The starting design was an antibody Fv set against a YkuS family protein from Natranaerobiales. Its heavy-chain loops covered acidic and hydrophobic patches, while the light chain met an adjoining loop.

Target sequence: MKKVALEEELNFLRETLRENGYTPVSIDTDDMVSAAIITGRDENMMNIQDVEQAVPVIDARGMDERQIIQELDNRIS

Starting design: VH: EVQLVESGGGLIQPGGSLRLSCAASGFRVILFPMSWVRQAPGKGLEWVSVISSSGATLYADSVKGRFTISRDNSKNTLYLQMSSLRAEDTAVYYCARLRANPKMYWGQGTMVTVSS VL: DIQMTQSPFTLSASVGDRVTITCRASQSIGNYLNWYQQKPGKAPKLLIYAATNLRSGVPSRFSGSESGTDFTLTISSLQPEDFATYYCQQLYRAPLTFGQGTKVEIK

Predicted starting complex, target first:
Amino acid sequence: MKKVALEEELNFLRETLRENGYTPVSIDTDDMVSAAIITGRDENMMNIQDVEQAVPVIDARGMDERQIIQELDNRIS
Amino acid sequence: EVQLVESGGGLIQPGGSLRLSCAASGFRVILFPMSWVRQAPGKGLEWVSVISSSGATLYADSVKGRFTISRDNSKNTLYLQMSSLRAEDTAVYYCARLRANPKMYWGQGTMVTVSS
Amino acid sequence: DIQMTQSPFTLSASVGDRVTITCRASQSIGNYLNWYQQKPGKAPKLLIYAATNLRSGVPSRFSGSESGTDFTLTISSLQPEDFATYYCQQLYRAPLTFGQGTKVEIK
């Protein structure tokens, strides 16, 4: 199963991630991960264009659980 | 647990180049916004550069075009490539993990001295 | 650019005093404001994040408050280990500017 790093505030997503075939881990992990899901607060200052990344970082703001899972499936299937 | 260790500082002449490294442990560098901050001797803190978790980069006007922030996931390391160095670049350079919640961390710093 | 005007630059105080340090942002920054403590020869240490949130492990005598673009760090009863330089930093928009610093000295 692919590992997905999660900010602590998003721990309510852990069961949903497992149900959809992902392994949730803490954002404070030494492990290589396939993706991360964040609240986006600390990215606010960037106000800049997208840059391609091998490990996608998904900003959960304005997304429900279904949308988050769909984005993961689209990005790291 | 989380550690940031800067290295690569030293004495260099004006116009020279130097690459600073910030080795991280306890987390993956590419998952966090990472920053360089400097402090000239006896002076305050000055923001230098940031790289977002998505890889986007921003620089202070004083270093644009001369400094490049980057990271290497395989080595879990943040870099600052400095070129066309000037006397006013003399400072202790700190790397920092910017995500304040749950925890922001700073390295111990590495000294860069630009002098003839 | 967002300027952070920190005051006072230097503050003389005695152990047990209530100490107040202020930062004013030149424009709205929401609560994207951190406070740091720095002792000579050491890296800065985060005290307060998001303007008012005390970092885990920081003594409860430290507190942060905000009103519009005015931000305050308060030490309710100064201790010997609190003599240091304090900085605010806005993290709302790059350049991620710092205040000039406030050196708290023993009277």
């Amino acid at each position: 199963m692919k590992k997905v790093a999660l900010e602590e505030e998003l721990n309510f997503l852990r069961e949903t991630l497992r149900e959809n075939g992902y392994t949730p881990v803490s954002i404070d992990t030494d492990d290589m991960v396939s993706a991360a899901i964040i609240t986006g607060r600390d990215e606010n200052m960037m106000n800049i264009q997208d840059v391609e990344q091998a490990v996608p970082v998904i900003d959960a703001r304005g997304m429900d659980e279904r949308q988050i899972i769909q984005e993961l499936d689209n990005r790291i299937s | 647990e989380v550690q940031l260790v800067e290295s690569g500082g030293g004495l260099i002449q004006p116009g020279g180049s130097l690459r600073l490294s910030c080795a991280a442990s306890g987390f993956r560098v590419i998952l966090f916004p990472m920053s360089w901050v400097r402090q000239a001797p006896g002076k305050g803190l000055e923001w230098v550069s940031v790289i977002s978790s998505s890889g986007a980069t921003l620089y202070a006007d004083s270093v644009k075009g001369r400094f490049t922030i980057s990271r290497d996931n395989s080595k879990n390391t943040l870099y600052l490539q400095m070129s066309s160095l000037r006397a006013e670049d003399t400072a202790v350079y700190y790397c920092a993990r910017l995500r304040a919640n749950p925890k922001m961390y700073w390295g111990q710093g590495t000294m860069v001295t630009v002098s003839s | 650019d967002i300027q952070m005007t920190q005051s006072p630059f230097t503050l003389s105080a005695s152990v047990g005093d209530r100490v107040t340090i202020t930062c004013r942002a030149s424009q709205s920054i929401g609560n994207y404001l951190n406070w740091y403590q720095q002792k000579p020869g050491k890296a800065p240490k985060l005290l307060i994040y998001a303007a008012t949130n005390l970092r885990s492990g920081v003594p409860s005598r430290f507190s942060g408050s905000e009103s519009g673009t005015d931000f305050t760090l308060t030490i309710s009863s100064l201790q010997p280990e609190d003599f240091a330089t304090y900085y605010c930093q806005q993290l709302y928009r790059a350049p991620l500017t710092f205040g000039q610093g406030t050196k708290v000295e023993i009277k």

Residues are numbered sequentially along each chain. The heavy chain reached from target Glu7 and Asp28 to Met46 and Val55, and the light chain lay along target Arg41, Asn44 and Met45. All structures and effects on binding described here were computed, not measured.

The first variant changed heavy-chain phenylalanine 32, which rested on target Ile27, to methionine. It ranked worse. Methionine only grazed target Ile27 and Asp28, suggesting that the flexible chain fitted less snugly.

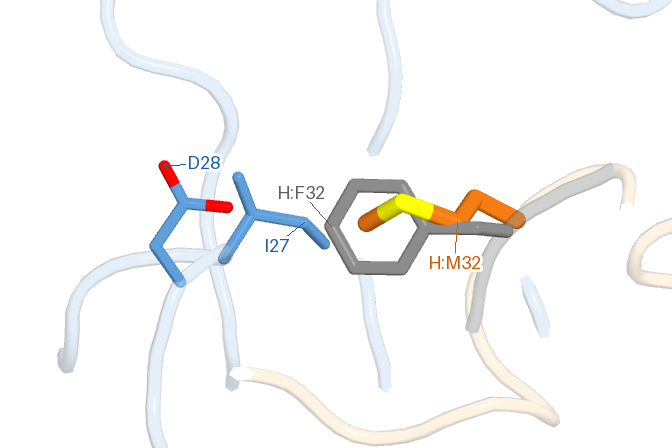
Heavy-chain phenylalanine 32 to methionine near target Ile27 and Asp28, with the old side chain gray, the new one orange and the target blue. Each close-up shows one of several predicted models, with close polar atoms joined by dashes; the text follows the consensus of the predictions, so the two can differ.

Heavy-chain arginine 97, salt-bridged to target Asp28, was swapped to leucine. The variant came out far behind in the prediction. It had no reliable placement, probably because leucine cannot pair with a carboxylate.

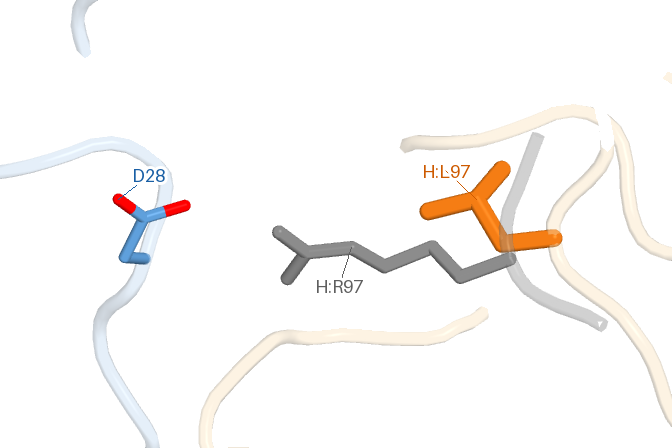
Heavy-chain arginine 97 to leucine, with target Asp28.

Heavy-chain alanine 100, whose backbone hydrogen-bonded to target Asp42, went to threonine. This was predicted to boost binding and became the running best. Threonine kept that bond, added hydrogen bonds to target Arg41 and Asp42, and leaned on Arg41. These gains apparently outweighed the loss of backbone bonds to target Asp30 elsewhere.

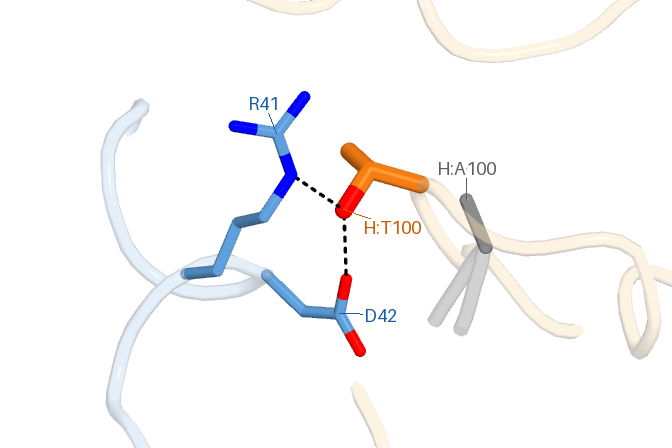
Heavy-chain alanine 100 to threonine, with target Arg41 and Asp42.

Next, heavy-chain isoleucine 30 and leucine 58 both went to arginine, and light-chain leucine 96 to tryptophan. They had touched target Val55, Met46 and Met45, respectively. The variant ranked far worse and could not be docked with confidence. Charge or bulk may have disrupted these hydrophobic contacts.

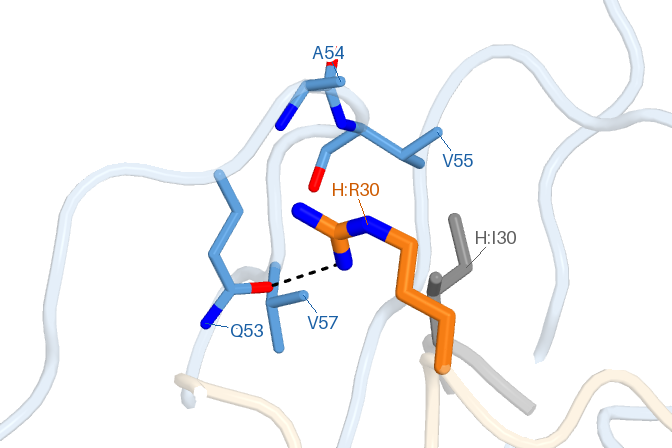
Heavy-chain isoleucine 30 to arginine, near target Val55 and Val57.

Heavy-chain leucine 31 to valine and lysine 103 to aspartate came with light-chain tyrosine 32 to tryptophan. On the target, the leucine had touched Ile27 and Val33, the lysine Asp28, and the tyrosine Arg41 and Asn44. Predicted binding diminished sharply, and no dependable pose emerged. Reversing a salt-bridging charge was one plausible cause.

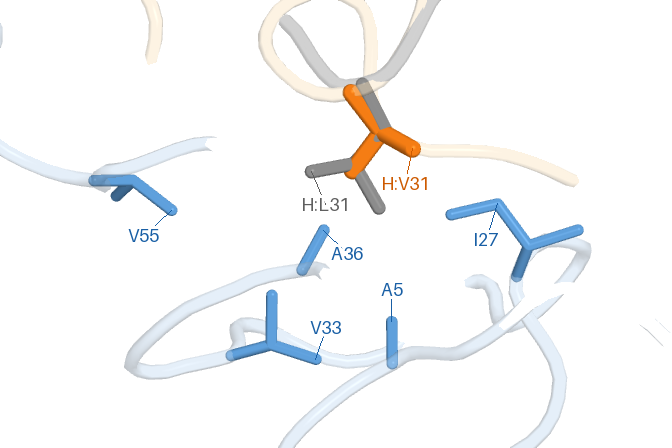
Heavy-chain leucine 31 to valine, overlaid on the earlier pose near target Ile27 and Val33.

Another variant took heavy-chain leucine 58 to glutamine, heavy-chain methionine 104 to histidine and light-chain arginine 93 to asparagine. The leucine had rested on target Met46, the methionine had no stable contact, and the arginine grazed target Met45. The set came out ahead in the prediction and was carried forward. Glutamine still lay against Met46, histidine found no partner, and asparagine brushed the same loop, so the contacts offered no clear explanation.

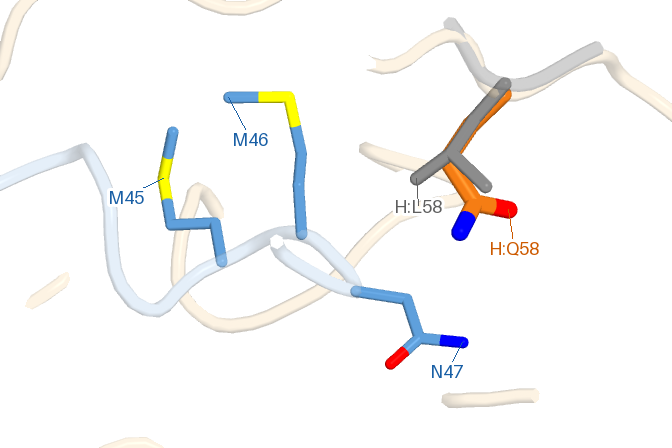
Heavy-chain leucine 58 to glutamine, near target Met46.

Heavy-chain isoleucine 30 went to proline, serine 53 to alanine and serine 54 to glycine. Ile30 had touched target Val55, Ser53 had hydrogen-bonded to target Glu43 and touched Val57, and Ser54 made only glancing contacts. This ranked far worse than the running best. Glycine gained a backbone bond to target Val51, which seemingly could not offset proline's lost packing and alanine's missing hydroxyl.

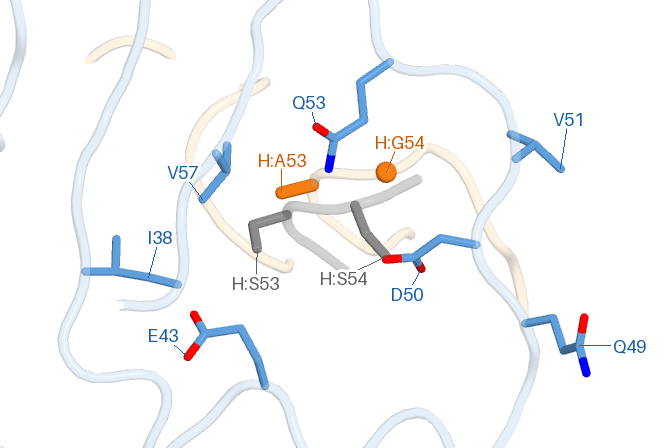
Heavy-chain serine 53 to alanine and serine 54 to glycine, near target Glu43, Val51 and Val57.

Heavy-chain leucine 31 to glutamine, proline 33 to asparagine and arginine 97 to methionine followed. On the target, the leucine had nestled among Ile27, Val33 and Ala36, the proline against Glu43, and the arginine against Asp28. The prediction put this variant far behind, with its position uncertain. Losing Arg97 may have sufficed, given the earlier leucine swap there.

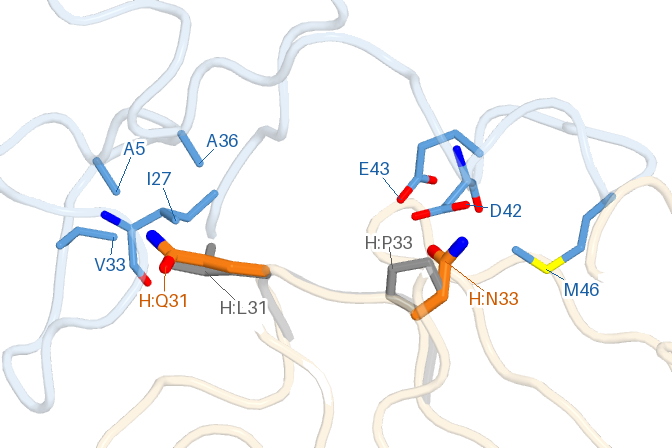
Heavy-chain leucine 31 to glutamine and proline 33 to asparagine, overlaid on the earlier pose near target Ile27 and Glu43.

Heavy-chain methionine 34 to valine was combined with light-chain tyrosine 92 to glutamate and asparagine 93 to lysine. The methionine had no lasting target contact, and the others skimmed target Asn44 and Met45. The variant ranked far worse. Local contacts changed too little to explain this, although heavy-chain Leu31 lost its packing against target Ile27.

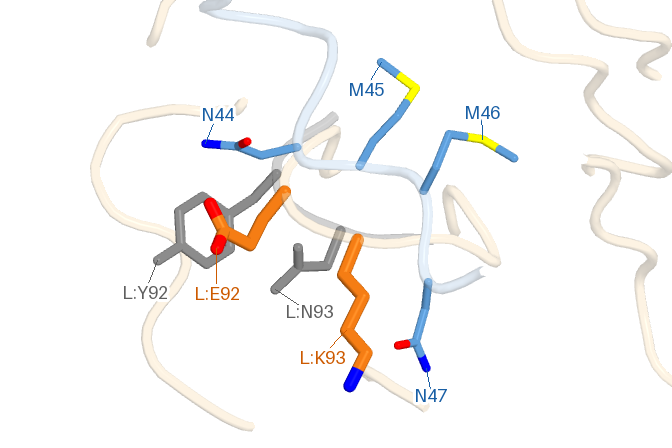
Light-chain tyrosine 92 to glutamate and asparagine 93 to lysine, near target Asn44 and Met45.

Heavy-chain arginine 28 was swapped to histidine. It had lain along target Asp30 and Asp31, hydrogen-bonding to the backbones of Thr29 and Asp30. The swap was predicted to diminish binding greatly. Histidine still touched Asp30 but traded those bonds for one to the Asp31 backbone. Arginine's reach and positive charge probably suited this acidic loop better.

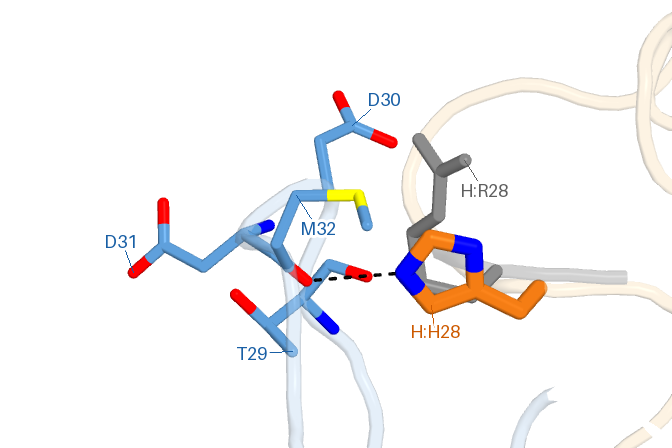
Heavy-chain arginine 28 to histidine, with target Thr29, Asp30 and Asp31.

Heavy-chain phenylalanine 27 to methionine and glycine 55 to serine accompanied light-chain tyrosine 92 to alanine. The phenylalanine had touched target Asp28 and bonded through its backbone to Asp30, while the others made only faint contact. The result ranked far worse. Methionine merely skirted the acidic loop, and heavy-chain Leu31 came off target Ile27, suggesting a loosened first heavy-chain loop.

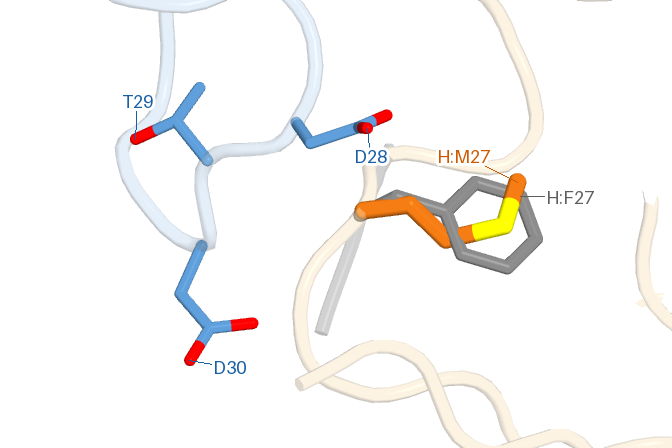
Heavy-chain phenylalanine 27 to methionine, with target Asp28, Thr29 and Asp30.

Heavy-chain phenylalanine 32 to leucine and asparagine 101 to aspartate were joined by light-chain asparagine 93 to serine. Only the phenylalanine had made firm contact, with target Ile27. This variant ranked better and became the running best. Leucine held the Ile27 contact that methionine had weakened, serine stayed peripheral, and aspartate sat near the like charges of target Glu7 and Asp42. Backbone bonds gained elsewhere, to target Thr29 and Glu43, may have helped, but no single swap could be credited.

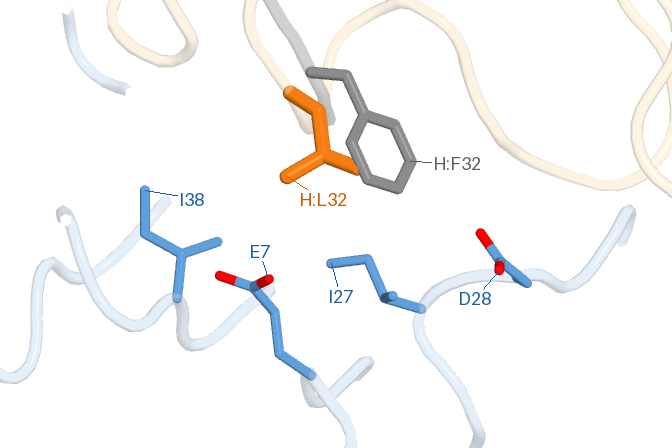
Heavy-chain phenylalanine 32 to leucine, near target Ile27 and Ile38.

Heavy-chain arginine 99, which formed a salt bridge with target Glu7, was changed to leucine. It came out behind in the prediction. Leucine settled against target Asp42, presumably a poor exchange for a charge pair.

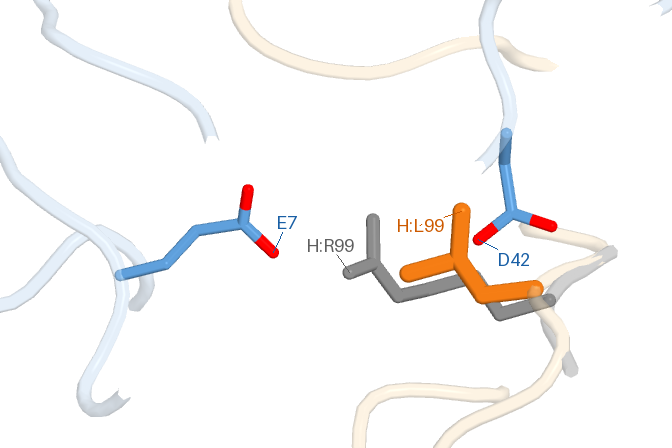
Heavy-chain arginine 99 to leucine, with target Glu7 and Asp42.

Heavy-chain glycine 26 then went to asparagine, leucine 32 to tryptophan and lysine 103 to arginine. On the target, the glycine backbone had bonded to Thr29 and Asp30, the leucine touched Ile27, and the lysine bridged Glu8 and Asp28. Predicted binding fell steeply. Asparagine lost the backbone bonds, tryptophan spread onto Asp28, and arginine paired with target Glu7 and Glu9 instead. The added bulk may have disturbed the fit around Asp28.

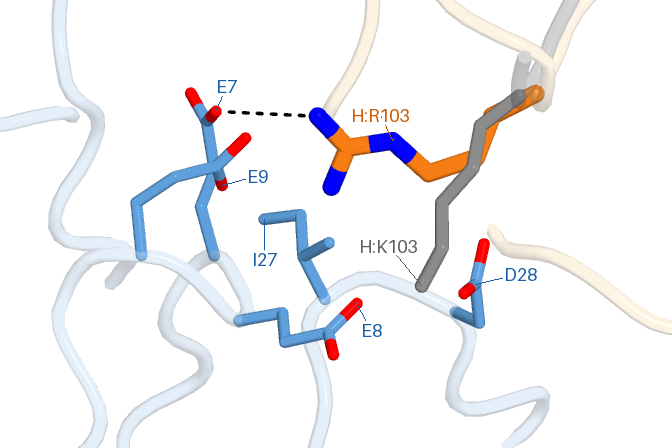
Heavy-chain lysine 103 to arginine, near target Glu7, Glu8, Glu9 and Asp28.

Heavy-chain serine 53 to glycine and serine 54 to alanine were tried with light-chain leucine 91 to phenylalanine. Ser53 had engaged target Glu43 and Val57, Ser54 was marginal, and the leucine backbone bonded to target Asn44. The variant ranked far worse. Phenylalanine found packing against target Asp42 and Met45, but hydrogen bonds to Glu43 and Asn44 vanished, and these likely mattered more.

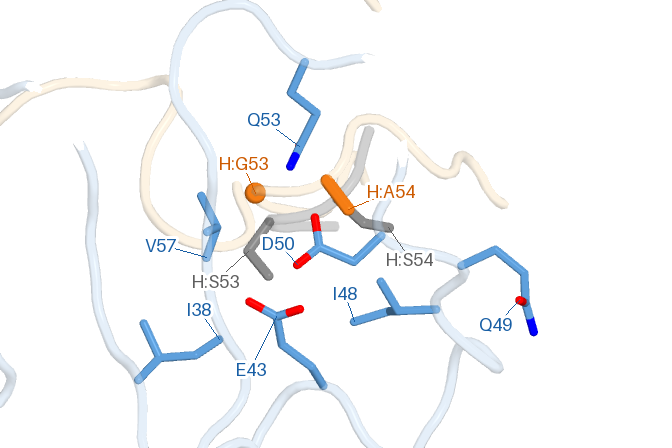
Heavy-chain serine 53 to glycine and serine 54 to alanine, near target Glu43, Ile48 and Val57.

Heavy-chain arginine 97, still paired with target Asp28, was swapped to tyrosine. This came out far behind in the prediction, without a trustworthy pose. Neither leucine nor a polar aromatic had substituted for arginine, pointing to a need for its charge.

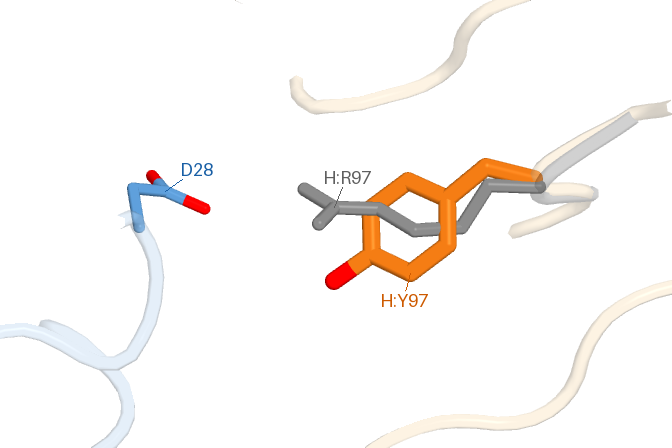
Heavy-chain arginine 97 to tyrosine, with target Asp28.

Heavy-chain glycine 26 to asparagine was also combined with isoleucine 30 to tryptophan and arginine 99 to glutamine in the same chain. The glycine had bonded to target Thr29 and Asp30, the isoleucine touched Val55, and the arginine paired with Glu7. The combination ranked far worse. Asparagine and tryptophan preserved the old contacts, while glutamine gave up the salt bridge and lay against target Asp42. That loss probably contributed, though it may not explain the whole drop.

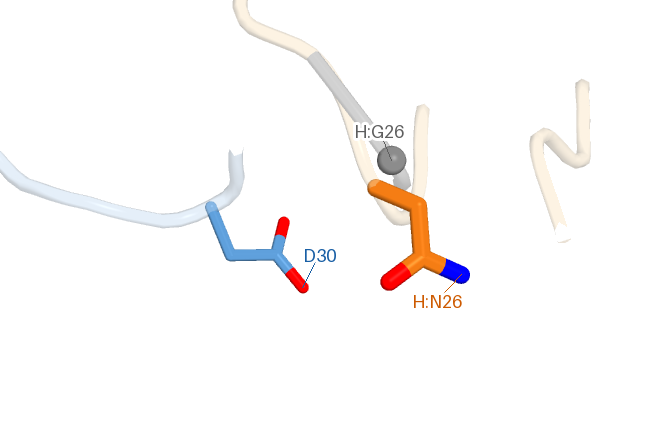
Heavy-chain glycine 26 to asparagine, with target Asp30.

The best design overall carried heavy-chain Leu32, Gln58, Thr100, Asp101 and His104, with light-chain Ser93. It ranked far better than the start, and its interface was modelled with confidence.

Final design: VH: EVQLVESGGGLIQPGGSLRLSCAASGFRVILLPMSWVRQAPGKGLEWVSVISSSGATQYADSVKGRFTISRDNSKNTLYLQMSSLRAEDTAVYYCARLRTDPKHYWGQGTMVTVSS VL: DIQMTQSPFTLSASVGDRVTITCRASQSIGNYLNWYQQKPGKAPKLLIYAATNLRSGVPSRFSGSESGTDFTLTISSLQPEDFATYYCQQLYSAPLTFGQGTKVEIK

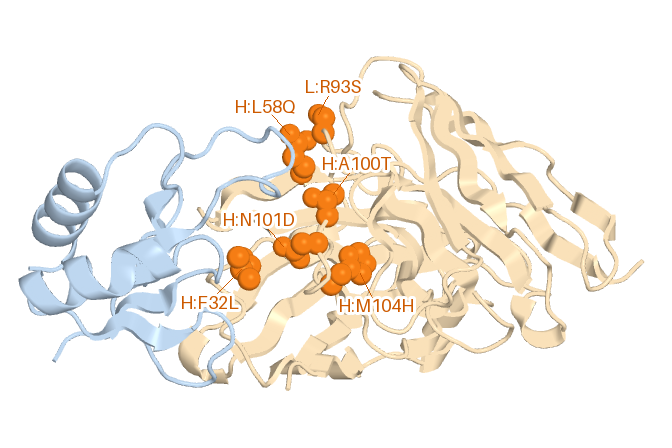
The final complex, with the target pale blue, the binder pale orange and side chains that differ from the start as orange spheres.

Against this target, the predictions favored long, positive side chains facing the acidic loops. Single swaps supported heavy-chain Arg97 at target Asp28, heavy-chain Arg28 along target Asp30 and Asp31, and heavy-chain Arg99 at target Glu7. They also favored a small hydrogen-bonding residue, heavy-chain Thr100, beside target Arg41 and Asp42.

Less directly, combined swaps supported keeping heavy-chain Lys103 between target Glu8 and Asp28, and the heavy-chain Ser53 hydroxyl at target Glu43. The preferred design laid aliphatic side chains at heavy-chain positions 30 to 32 over target Val55, Val33 and Ile27, and held target Asn44 and Met45 through the light-chain backbone. The predictions argued against neutralizing or reversing the positive anchors, putting polar or very bulky groups on the hydrophobic patch, and trading established hydrogen bonds for extra packing.